Substitutions in a minibinder against the molybdenum-pterin-binding protein MopA

The surface that the binder covers on MopA, a molybdenum-pterin-binding protein from Pseudomonadota, is formed by helices and the adjoining loops and strands. It presents aromatic side chains, charged groups and stretches of accessible backbone. All structures and effects on binding described here are computed estimates, and none has been tested by experiment.

The target sequence, which may be one domain of the protein, is: MTDAPNATTDELPWLRLRVMLGDGAYMGPGRADLLQGIAETGSIAAAGRRMSMSYRRAWLLVEALHQDFGSPMVTTAIGGRRGGGAQLTPLGEAVLQGYRQIVARCQTAAETEMQALAALRQNAV

The starting binder, of 92 residues, is: EEDEEDEEEEELSEEEFEELDKLKSLLTQASFKIKKLAKKGDYKEAIEAIKEFAKALKKVDPEIILKMFKLFGDDKNVKFFLKIYLLAVKNQ

Here is the predicted structure of the unmutated complex.
Amino acid sequence: MTDAPNATTDELPWLRLRVMLGDGAYMGPGRADLLQGIAETGSIAAAGRRMSMSYRRAWLLVEALHQDFGSPMVTTAIGGRRGGGAQLTPLGEAVLQGYRQIVARCQTAAETEMQALAALRQNAV
Amino acid sequence: EEDEEDEEEEELSEEEFEELDKLKSLLTQASFKIKKLAKKGDYKEAIEAIKEFAKALKKVDPEIILKMFKLFGDDKNVKFFLKIYLLAVKNQ
Repeated sequence: MTDAPNATTDELPWLRLRVMLGDGAYMGPGRADLLQGIAETGSIAAAGRRMSMSYRRAWLLVEALHQDFGSPMVTTAIGGRRGGGAQLTPLGEAVLQGYRQIVARCQTAAETEMQALAALRQNAV
Repeated sequence: EEDEEDEEEEELSEEEFEELDKLKSLLTQASFKIKKLAKKGDYKEAIEAIKEFAKALKKVDPEIILKMFKLFGDDKNVKFFLKIYLLAVKNQ
């Protein structure tokens, strides 16, 4: 999986987008980062730690994802590919990938405007 | 921000986190399966799914069950899970 740019090692400015899907359901950068972390580490706890999020908060956020999308987003692999066993379902993978594509397209489309906004900031202390 | 102070977790080992993740997945899969069957009116199949879930719960280390309840005991799904577990243990 190709890493997306982040604010500490790549160019600024960048977007944080929340995609509202109706009935309170949404996808956003925190949820995307948690799913990414689960996919990479095999552990809800480890993914949460990468985000400075307690296990309880990560656990409940995963439950919210299940409910918002109406089907499991995270499951435990039988046989364990990455030692921990937690992994994204096909739905979880599709949601994460789709969200990342939306952000990437928006960042490309608005690059000039974002740079102009950042330039207006240069006198801030 | 003070979100990191909302709850101090007990120190859990990586092995304990893995077992809790497995238990969460079991709960999630059972909950969605039972809900789907009941919505379709397939009540006989829903009851069988509950029995299958109870059987799987009896195989879980009781210490892990206790930790789940301690951490998440006020969650509606966890309360339902605990009731099924207690019935399964009682009916042995």

The binder's second helix runs across this surface, from target Arg49 past Tyr55 and Trp59 to Pro72. Its acidic first helix lies by target Ser54 to Arg57, and the region from its fourth helix to its fifth meets target Arg56, Trp59 and Glu63. Each mutant is built on and compared with the baseline, the best design up to that point. Substitutions are always in the binder.

With alanine in place of Glu7 and aspartate in place of Glu18, predicted binding falls sharply. In the baseline, Glu7 in the first helix forms a salt bridge with target Arg56, while Glu18 in the second only grazes target Gly83 and Gly84. Alanine removes a charge and aspartate shortens the reach of one, but the mutant cannot be placed reliably on the target, so the cause is unresolved.

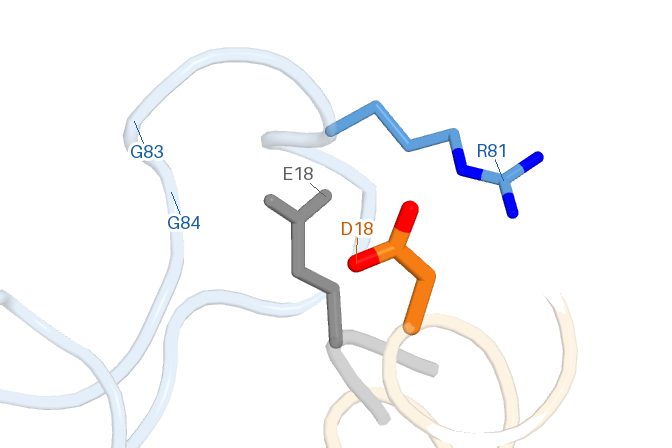
Aspartate in place of Glu18 near target Arg81, Gly83 and Gly84, with the old side chain gray, the new one orange and target residues blue. In every panel, a dashed line is a polar contact in that particular model; a bond that most other predictions lack is treated as absent in the text.

The mutant with tyrosine in place of Phe17 and valine in place of Asp21 is expected to be much less able to bind. Both positions are in the second helix. Phe17 rests on target Ala45 and Tyr55, and Asp21 hydrogen-bonds to target Tyr55 and the backbone of Ile44. No dependable binding mode emerges. Valine has no polar side chain for such bonds, and the added hydroxyl at position 17 may also fit poorly.

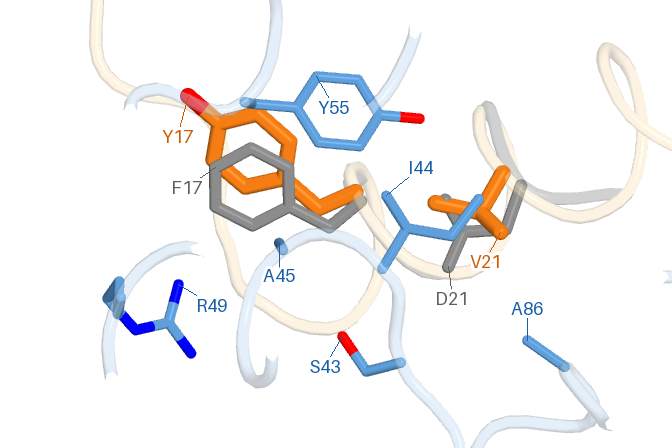
Valine in place of Asp21 and tyrosine in place of Phe17, overlaid on the baseline pose near target Ile44, Ala45 and Tyr55.

Methionine in place of Glu7, with isoleucine in place of Leu71, appears to leave predicted binding about the same, and the baseline is kept. Met7 gives up the salt bridge to target Arg56. Ile71, in the fourth helix, lies against that arginine, where Leu71 made a backbone hydrogen bond, and binder Asn77 loses its bond to target Glu63. The Glu7 salt bridge thus seems dispensable, which casts some suspicion on Asp18 in the first mutant.

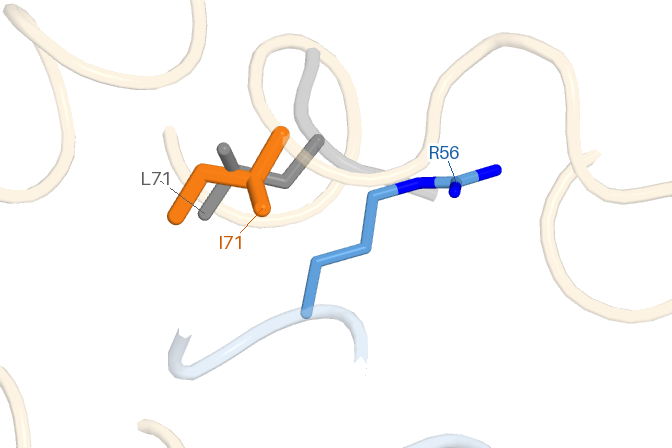
Isoleucine in place of Leu71 beside target Arg56.

In a word, the prediction for alanine in place of Glu5 and leucine in place of Phe72 is better. Glu5 has no lasting contact, and Ala5 only brushes target Arg56. At the end of the fourth helix, Phe72 lies against target Tyr55, Arg56 and Trp59, whereas Leu72 trades Tyr55 for Leu60. Binder Leu27 also takes over from Val78 against target Trp59. Leucine may fit this largely nonpolar patch better than a rigid ring, although neither substitution is tested alone. Both enter the baseline.

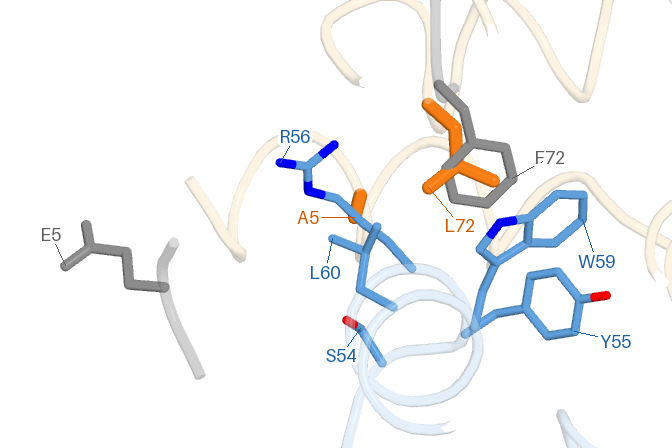
Leucine in place of Phe72 and alanine in place of Glu5, with target Arg56, Trp59 and Leu60.

The next mutant carries methionine in place of Asp21 and tyrosine in place of Phe32, and the computed outcome is a steep decline. Phe32, farther along the second helix, covers target His66, Gly70, Ser71 and Pro72. The mutant has no reliable docked position. Methionine cannot supply the side-chain hydrogen bonds of Asp21, which is a plausible cause, but a penalty from Tyr32 cannot be excluded.

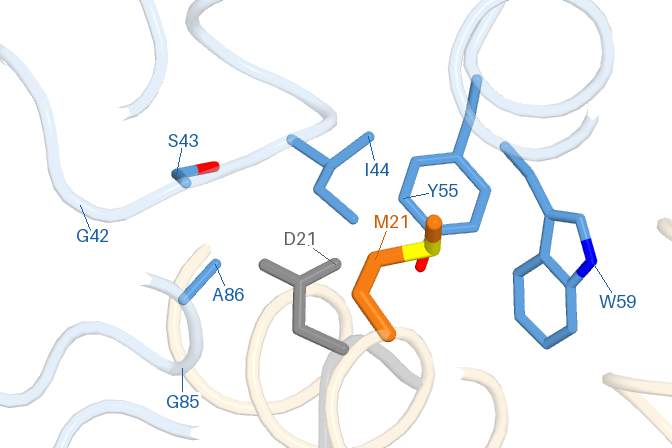
Methionine in place of Asp21, overlaid on the baseline pose near target Ser43, Ile44 and Tyr55.

For glycine in place of Asp21 and leucine in place of Lys24, the modeled verdict is a large loss. Lys24, in the middle of the second helix, lies along target Trp59 and Val62 and forms a salt bridge with Glu63. The mutant removes this charge together with the Asp21 carboxylate, and its placement on the target becomes uncertain. Glycine may also loosen the helix.

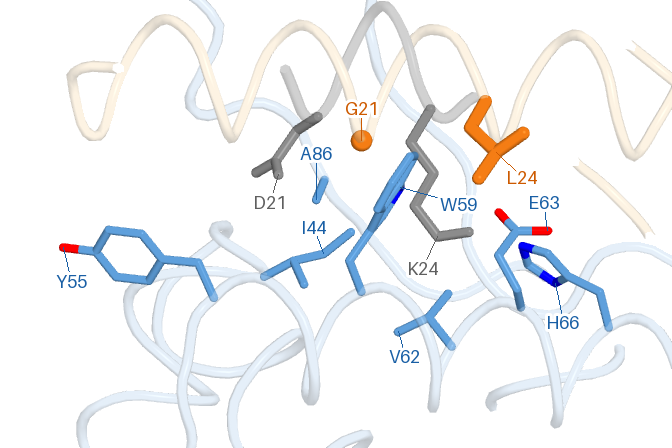
Leucine in place of Lys24 and glycine in place of Asp21, with target Ile44, Tyr55, Trp59 and Glu63.

With leucine in place of Glu11 and leucine in place of Lys24, predicted binding goes up. Position 11, in the first helix, makes no sustained contact with either side chain. Leu24 gives up the salt bridge and settles against target Tyr55 and Trp59. Binder Asp75 now touches Trp59 while Leu27 and Met68 leave it, and Ser25 loses a hydrogen bond to target Thr76. A nonpolar side chain between the aromatic rings plausibly outweighs these losses, and the result points to Gly21 as the liability in the preceding mutant. Both leucines are carried forward.

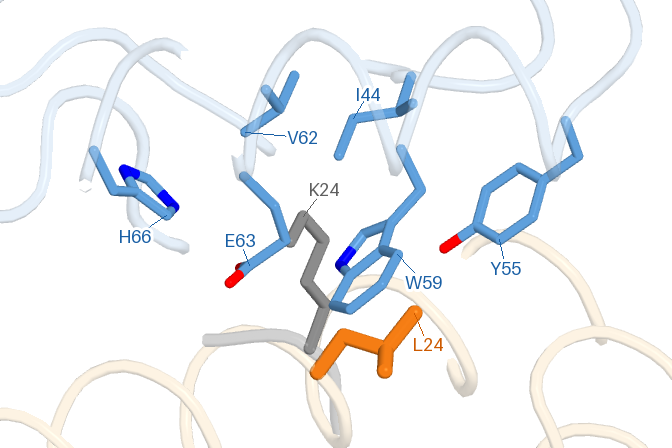
Leucine in place of Lys24 among target Tyr55, Trp59, Val62 and Glu63.

Phenylalanine in place of Leu24, with aspartate in place of Leu72, is predicted to leave the binder far less able to bind. Phe24 keeps contact with target Trp59 but not Tyr55. Asp72 scarcely reaches target Arg56, Trp59 and Leu60, and binder Asp74 loses its salt bridge to Arg56 while Asp75 leaves Trp59. Despite the nearby arginine, position 72 seems to call for nonpolar packing that a short carboxylate cannot give, though Phe24 may share the cost.

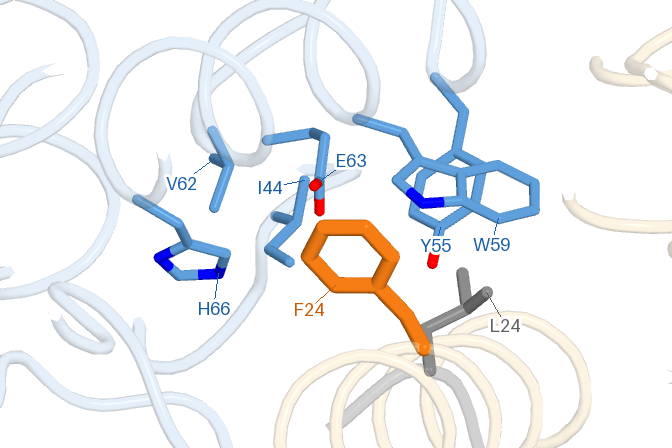
Phenylalanine in place of Leu24 near target Tyr55 and Trp59.

Methionine in place of Glu9, with histidine in place of Leu20, appears to impair modeled binding severely. Glu9, in the first helix, lies against target Ser54 and Tyr55 and hydrogen-bonds to the backbone of Tyr55 and Arg56. A carboxylate is well suited to exposed amide groups at the start of a helix, and methionine is no equivalent. Histidine adds polarity where Leu20 touches target Tyr55. Without a trustworthy model of the complex, the two effects cannot be separated.

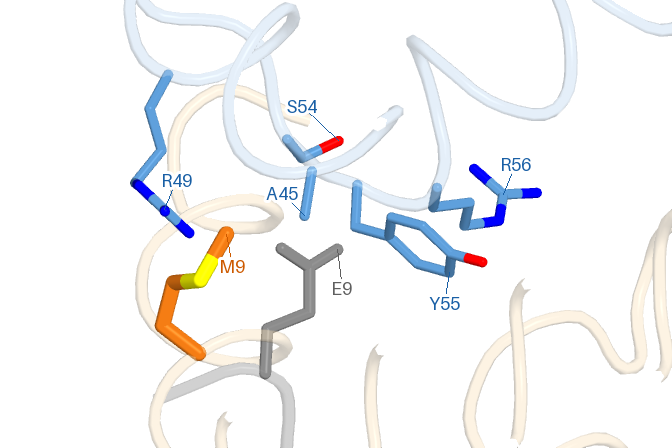
Methionine in place of Glu9 near target Ser54, Tyr55 and Arg56.

Tryptophan in place of Phe17 and asparagine in place of Phe32 are together best summed up as much worse for predicted binding. Again the binder finds no well-defined position. Tryptophan may be too bulky for the site by target Ala45 and Tyr55, while the small, polar asparagine would leave much of the patch from target His66 to Pro72 uncovered.

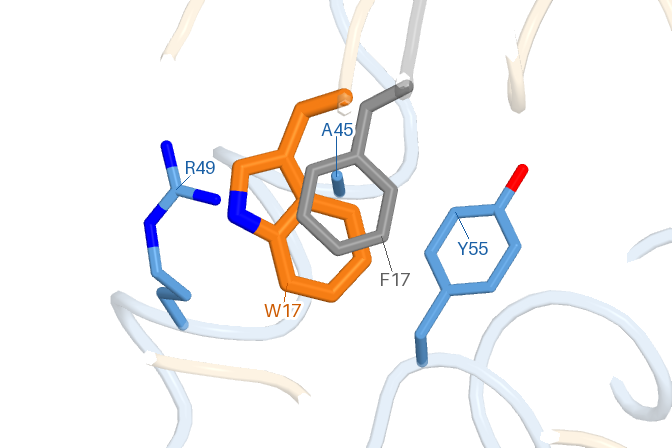
Tryptophan in place of Phe17 near target Ala45, Arg49 and Tyr55.

When the binder receives methionine in place of Phe17 and alanine in place of Leu24, the expected outcome is a large decline. Met17 touches target Ala45 but not Tyr55, and Ala24 hardly reaches target Tyr55 or Trp59. The binder shifts, with Asp21 exchanging its bonds to target Tyr55 for one to Ser43. Thinning the packing around this tyrosine at both positions probably lets the second helix slip.

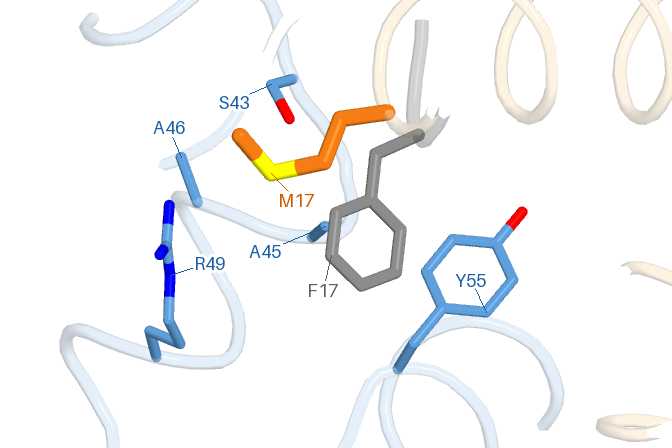
Methionine in place of Phe17 near target Ala45 and Tyr55.

The computed verdict on glutamate in place of Asp6 and asparagine in place of Asp75 is a gain. Position 6 just skims target Ser54 with either side chain. Asn75, in the loop after the fourth helix, stays against target Trp59 and adds a hydrogen bond to Glu63. Binder Leu72 also recovers its contact with target Leu60. An amide can donate a bond to a glutamate that aspartate would repel, so Asn75 is the likelier contributor, though it is not tested alone. This mutant becomes the baseline.

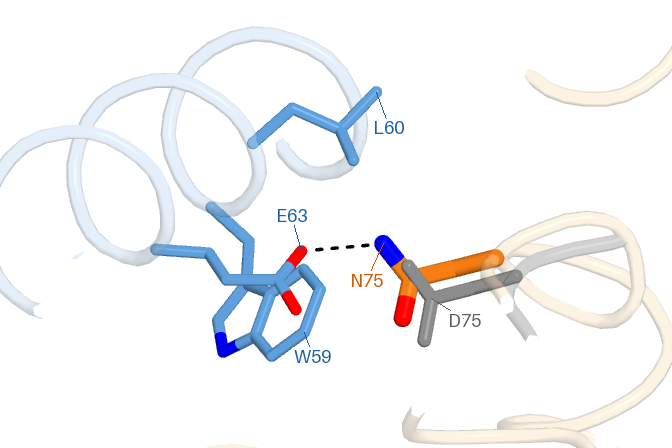
Asparagine in place of Asp75 with target Trp59, Leu60 and Glu63.

With aspartate in place of Glu9 and leucine in place of Phe32, predicted binding drops a long way. Asp9 keeps the charge but loses the hydrogen bonds to the backbone of target Tyr55 and Arg56, apparently because it is too short. Leu32 retains target Ser71 and Pro72 but no longer covers His66 and Gly70. Binder Glu18 also loses its hold on target Gly84, and a salt bridge from binder Asp3 to target Arg57 does not compensate.

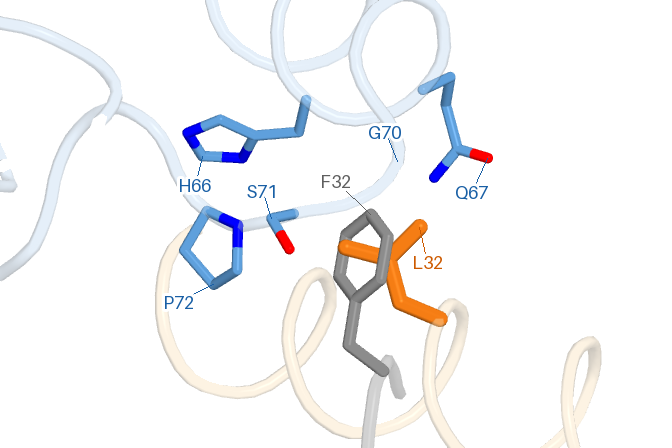
Leucine in place of Phe32 near target His66, Gly70, Ser71 and Pro72.

The mutant with lysine in place of Glu9 and proline in place of Phe17 is expected to bind much more weakly. Lys9 makes no stable contact, consistent with a positive charge being unsuited to backbone amides flanked by arginines. Pro17 touches only target Ala45 and may distort the second helix. Along that helix, Glu14 loses its salt bridge to target Arg49, and Glu18 and Asp21 lose their bonds to the backbone of target Gly84 and Ile44, respectively.

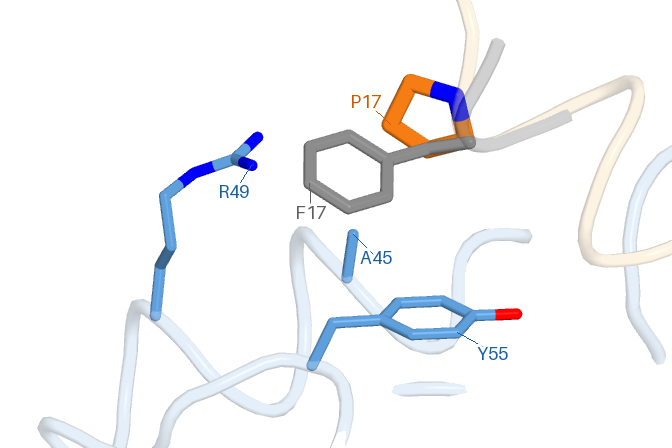
Proline in place of Phe17 near target Ala45, Arg49 and Tyr55.

Isoleucine in place of both Leu24 and Leu72 appears to impair predicted binding greatly. Ile24 still meets target Tyr55 and Trp59, and Ile72 keeps target Arg56 and Trp59, losing only Leu60. So small a change in contacts does not explain the size of the effect. Branching close to the backbone may suit these helical positions less well than the shape of leucine.

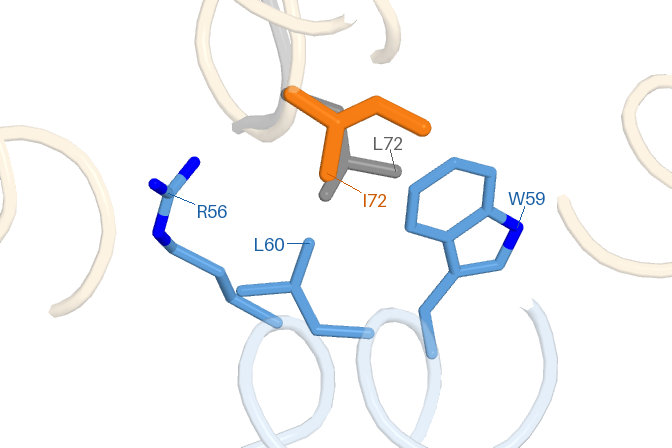
Isoleucine in place of Leu72 with target Arg56, Trp59 and Leu60.

For lysine in place of Phe17 and phenylalanine in place of Leu72, the one-word prediction is worse. Lys17 still lies on target Tyr55 but leaves Ala45 and brings a positive charge close to target Arg49. Phe72 restores the starting contact with target Tyr55 at the expense of Leu60, and binder Asp21 loses its hold on target Ile44. Charge repulsion and the reversal at position 72 may both contribute.

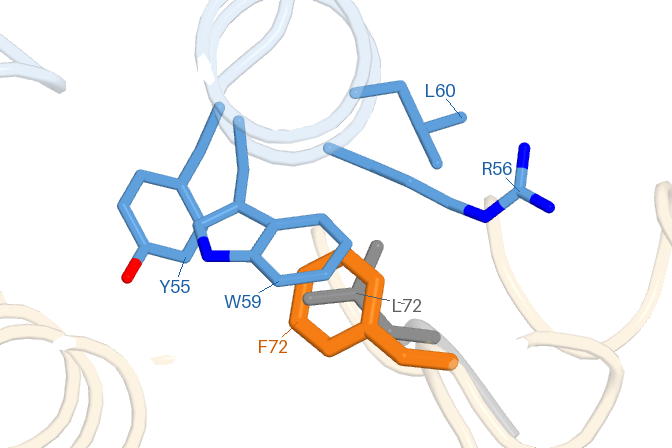
Phenylalanine in place of Leu72 with target Tyr55, Arg56, Trp59 and Leu60.

Another mutant introduces asparagine in place of Asp21 and valine in place of Leu24, and the modeled outcome is a major decline. No convincing complex is obtained. Asparagine is close to aspartate in size, so the bonds to target Ile44 and Tyr55 may depend on the charged carboxylate itself. Valine, however, may also be too short to fill the space between target Tyr55 and Trp59.

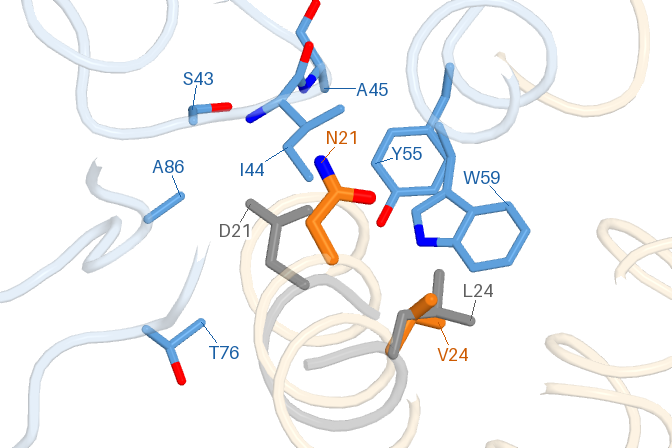
Asparagine in place of Asp21 and valine in place of Leu24, overlaid on the baseline pose near target Ile44, Tyr55 and Trp59.

Tyrosine in place of both Lys22 and Leu72 is predicted to be a heavy loss. In the second helix, Lys22 only brushes target Thr76, whereas Tyr22 reaches target Ile78. Tyr72, like phenylalanine, contacts target Tyr55, Arg56 and Trp59 but not Leu60. Binder Glu6 and Glu9 gain some packing, while Glu18 leaves target Gly84 and Val78 leaves target Trp59. The result fits a preference for leucine over a ring at position 72, though Tyr22 could also be disruptive.

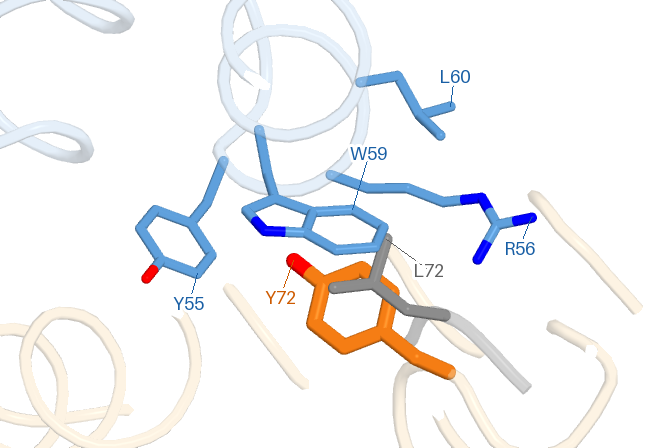
Tyrosine in place of Leu72 with target Tyr55, Arg56, Trp59 and Leu60.

With methionine in place of Asp21 and asparagine in place of Asp74, predicted binding goes down steeply. The substitutions remove the carboxylate that bonds to target Ile44 and Tyr55 and the loop charge that pairs with target Arg56. As with every other replacement of Asp21, the binder cannot be positioned reliably. That consistency implicates Asp21, although it is never changed alone.

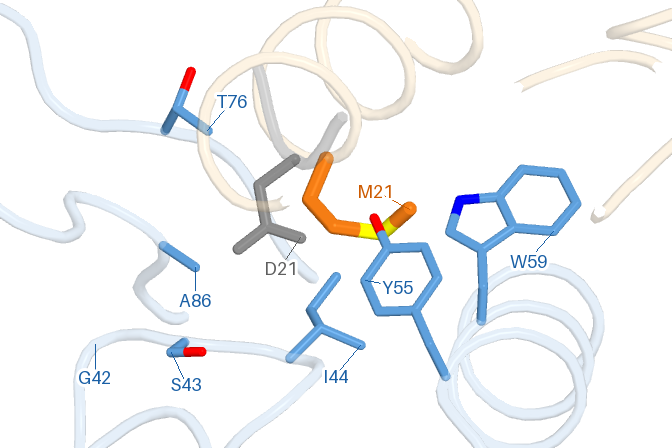
Methionine in place of Asp21, overlaid on the baseline pose near target Ile44, Tyr55 and Trp59.

The best design overall carries Ala5, Glu6, Leu11, Leu24, Leu72 and Asn75. It is predicted to bind far better than the starting design, with a confidently modeled interface.

Its sequence is: EEDEAEEEEELLSEEEFEELDKLLSLLTQASFKIKKLAKKGDYKEAIEAIKEFAKALKKVDPEIILKMFKLLGDNKNVKFFLKIYLLAVKNQ

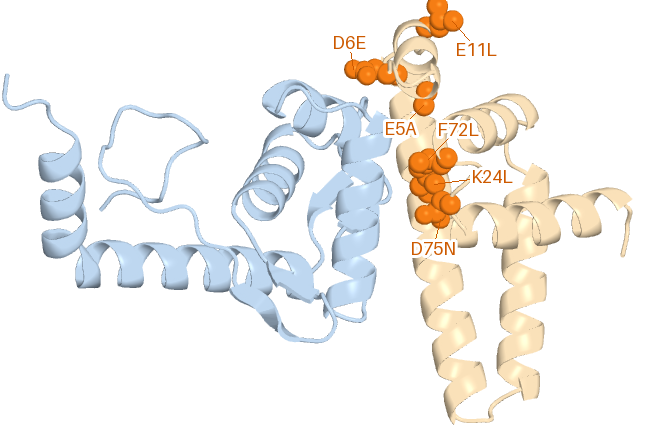
The final complex, with the target pale blue, the binder pale orange and the side chains that differ from the start as orange spheres.

For this target, the predictions favor a nonpolar core around target Tyr55 and Trp59, formed by binder Phe17, Leu20, Leu24 and Leu72, with Phe32 covering the patch around target Pro72. They favor carboxylates of the right length against the target backbone, namely glutamate at binder position 9 and aspartate at 21, and a neutral hydrogen-bond donor at 75 facing target Glu63. Around this core, binder Glu14 and Asp74 pair with target Arg49 and Arg56, Glu18 meets target Gly84, and Ser25 and Gln29 bond to target Thr75. Because the substitutions come in pairs, these preferences are inferences. The predictions argue against removing the Asp21 carboxylate, shortening or reversing the charge of Glu9, replacing Phe17 or Phe32, and exchanging the leucines at 24 and 72 for smaller, beta-branched, aromatic or charged side chains.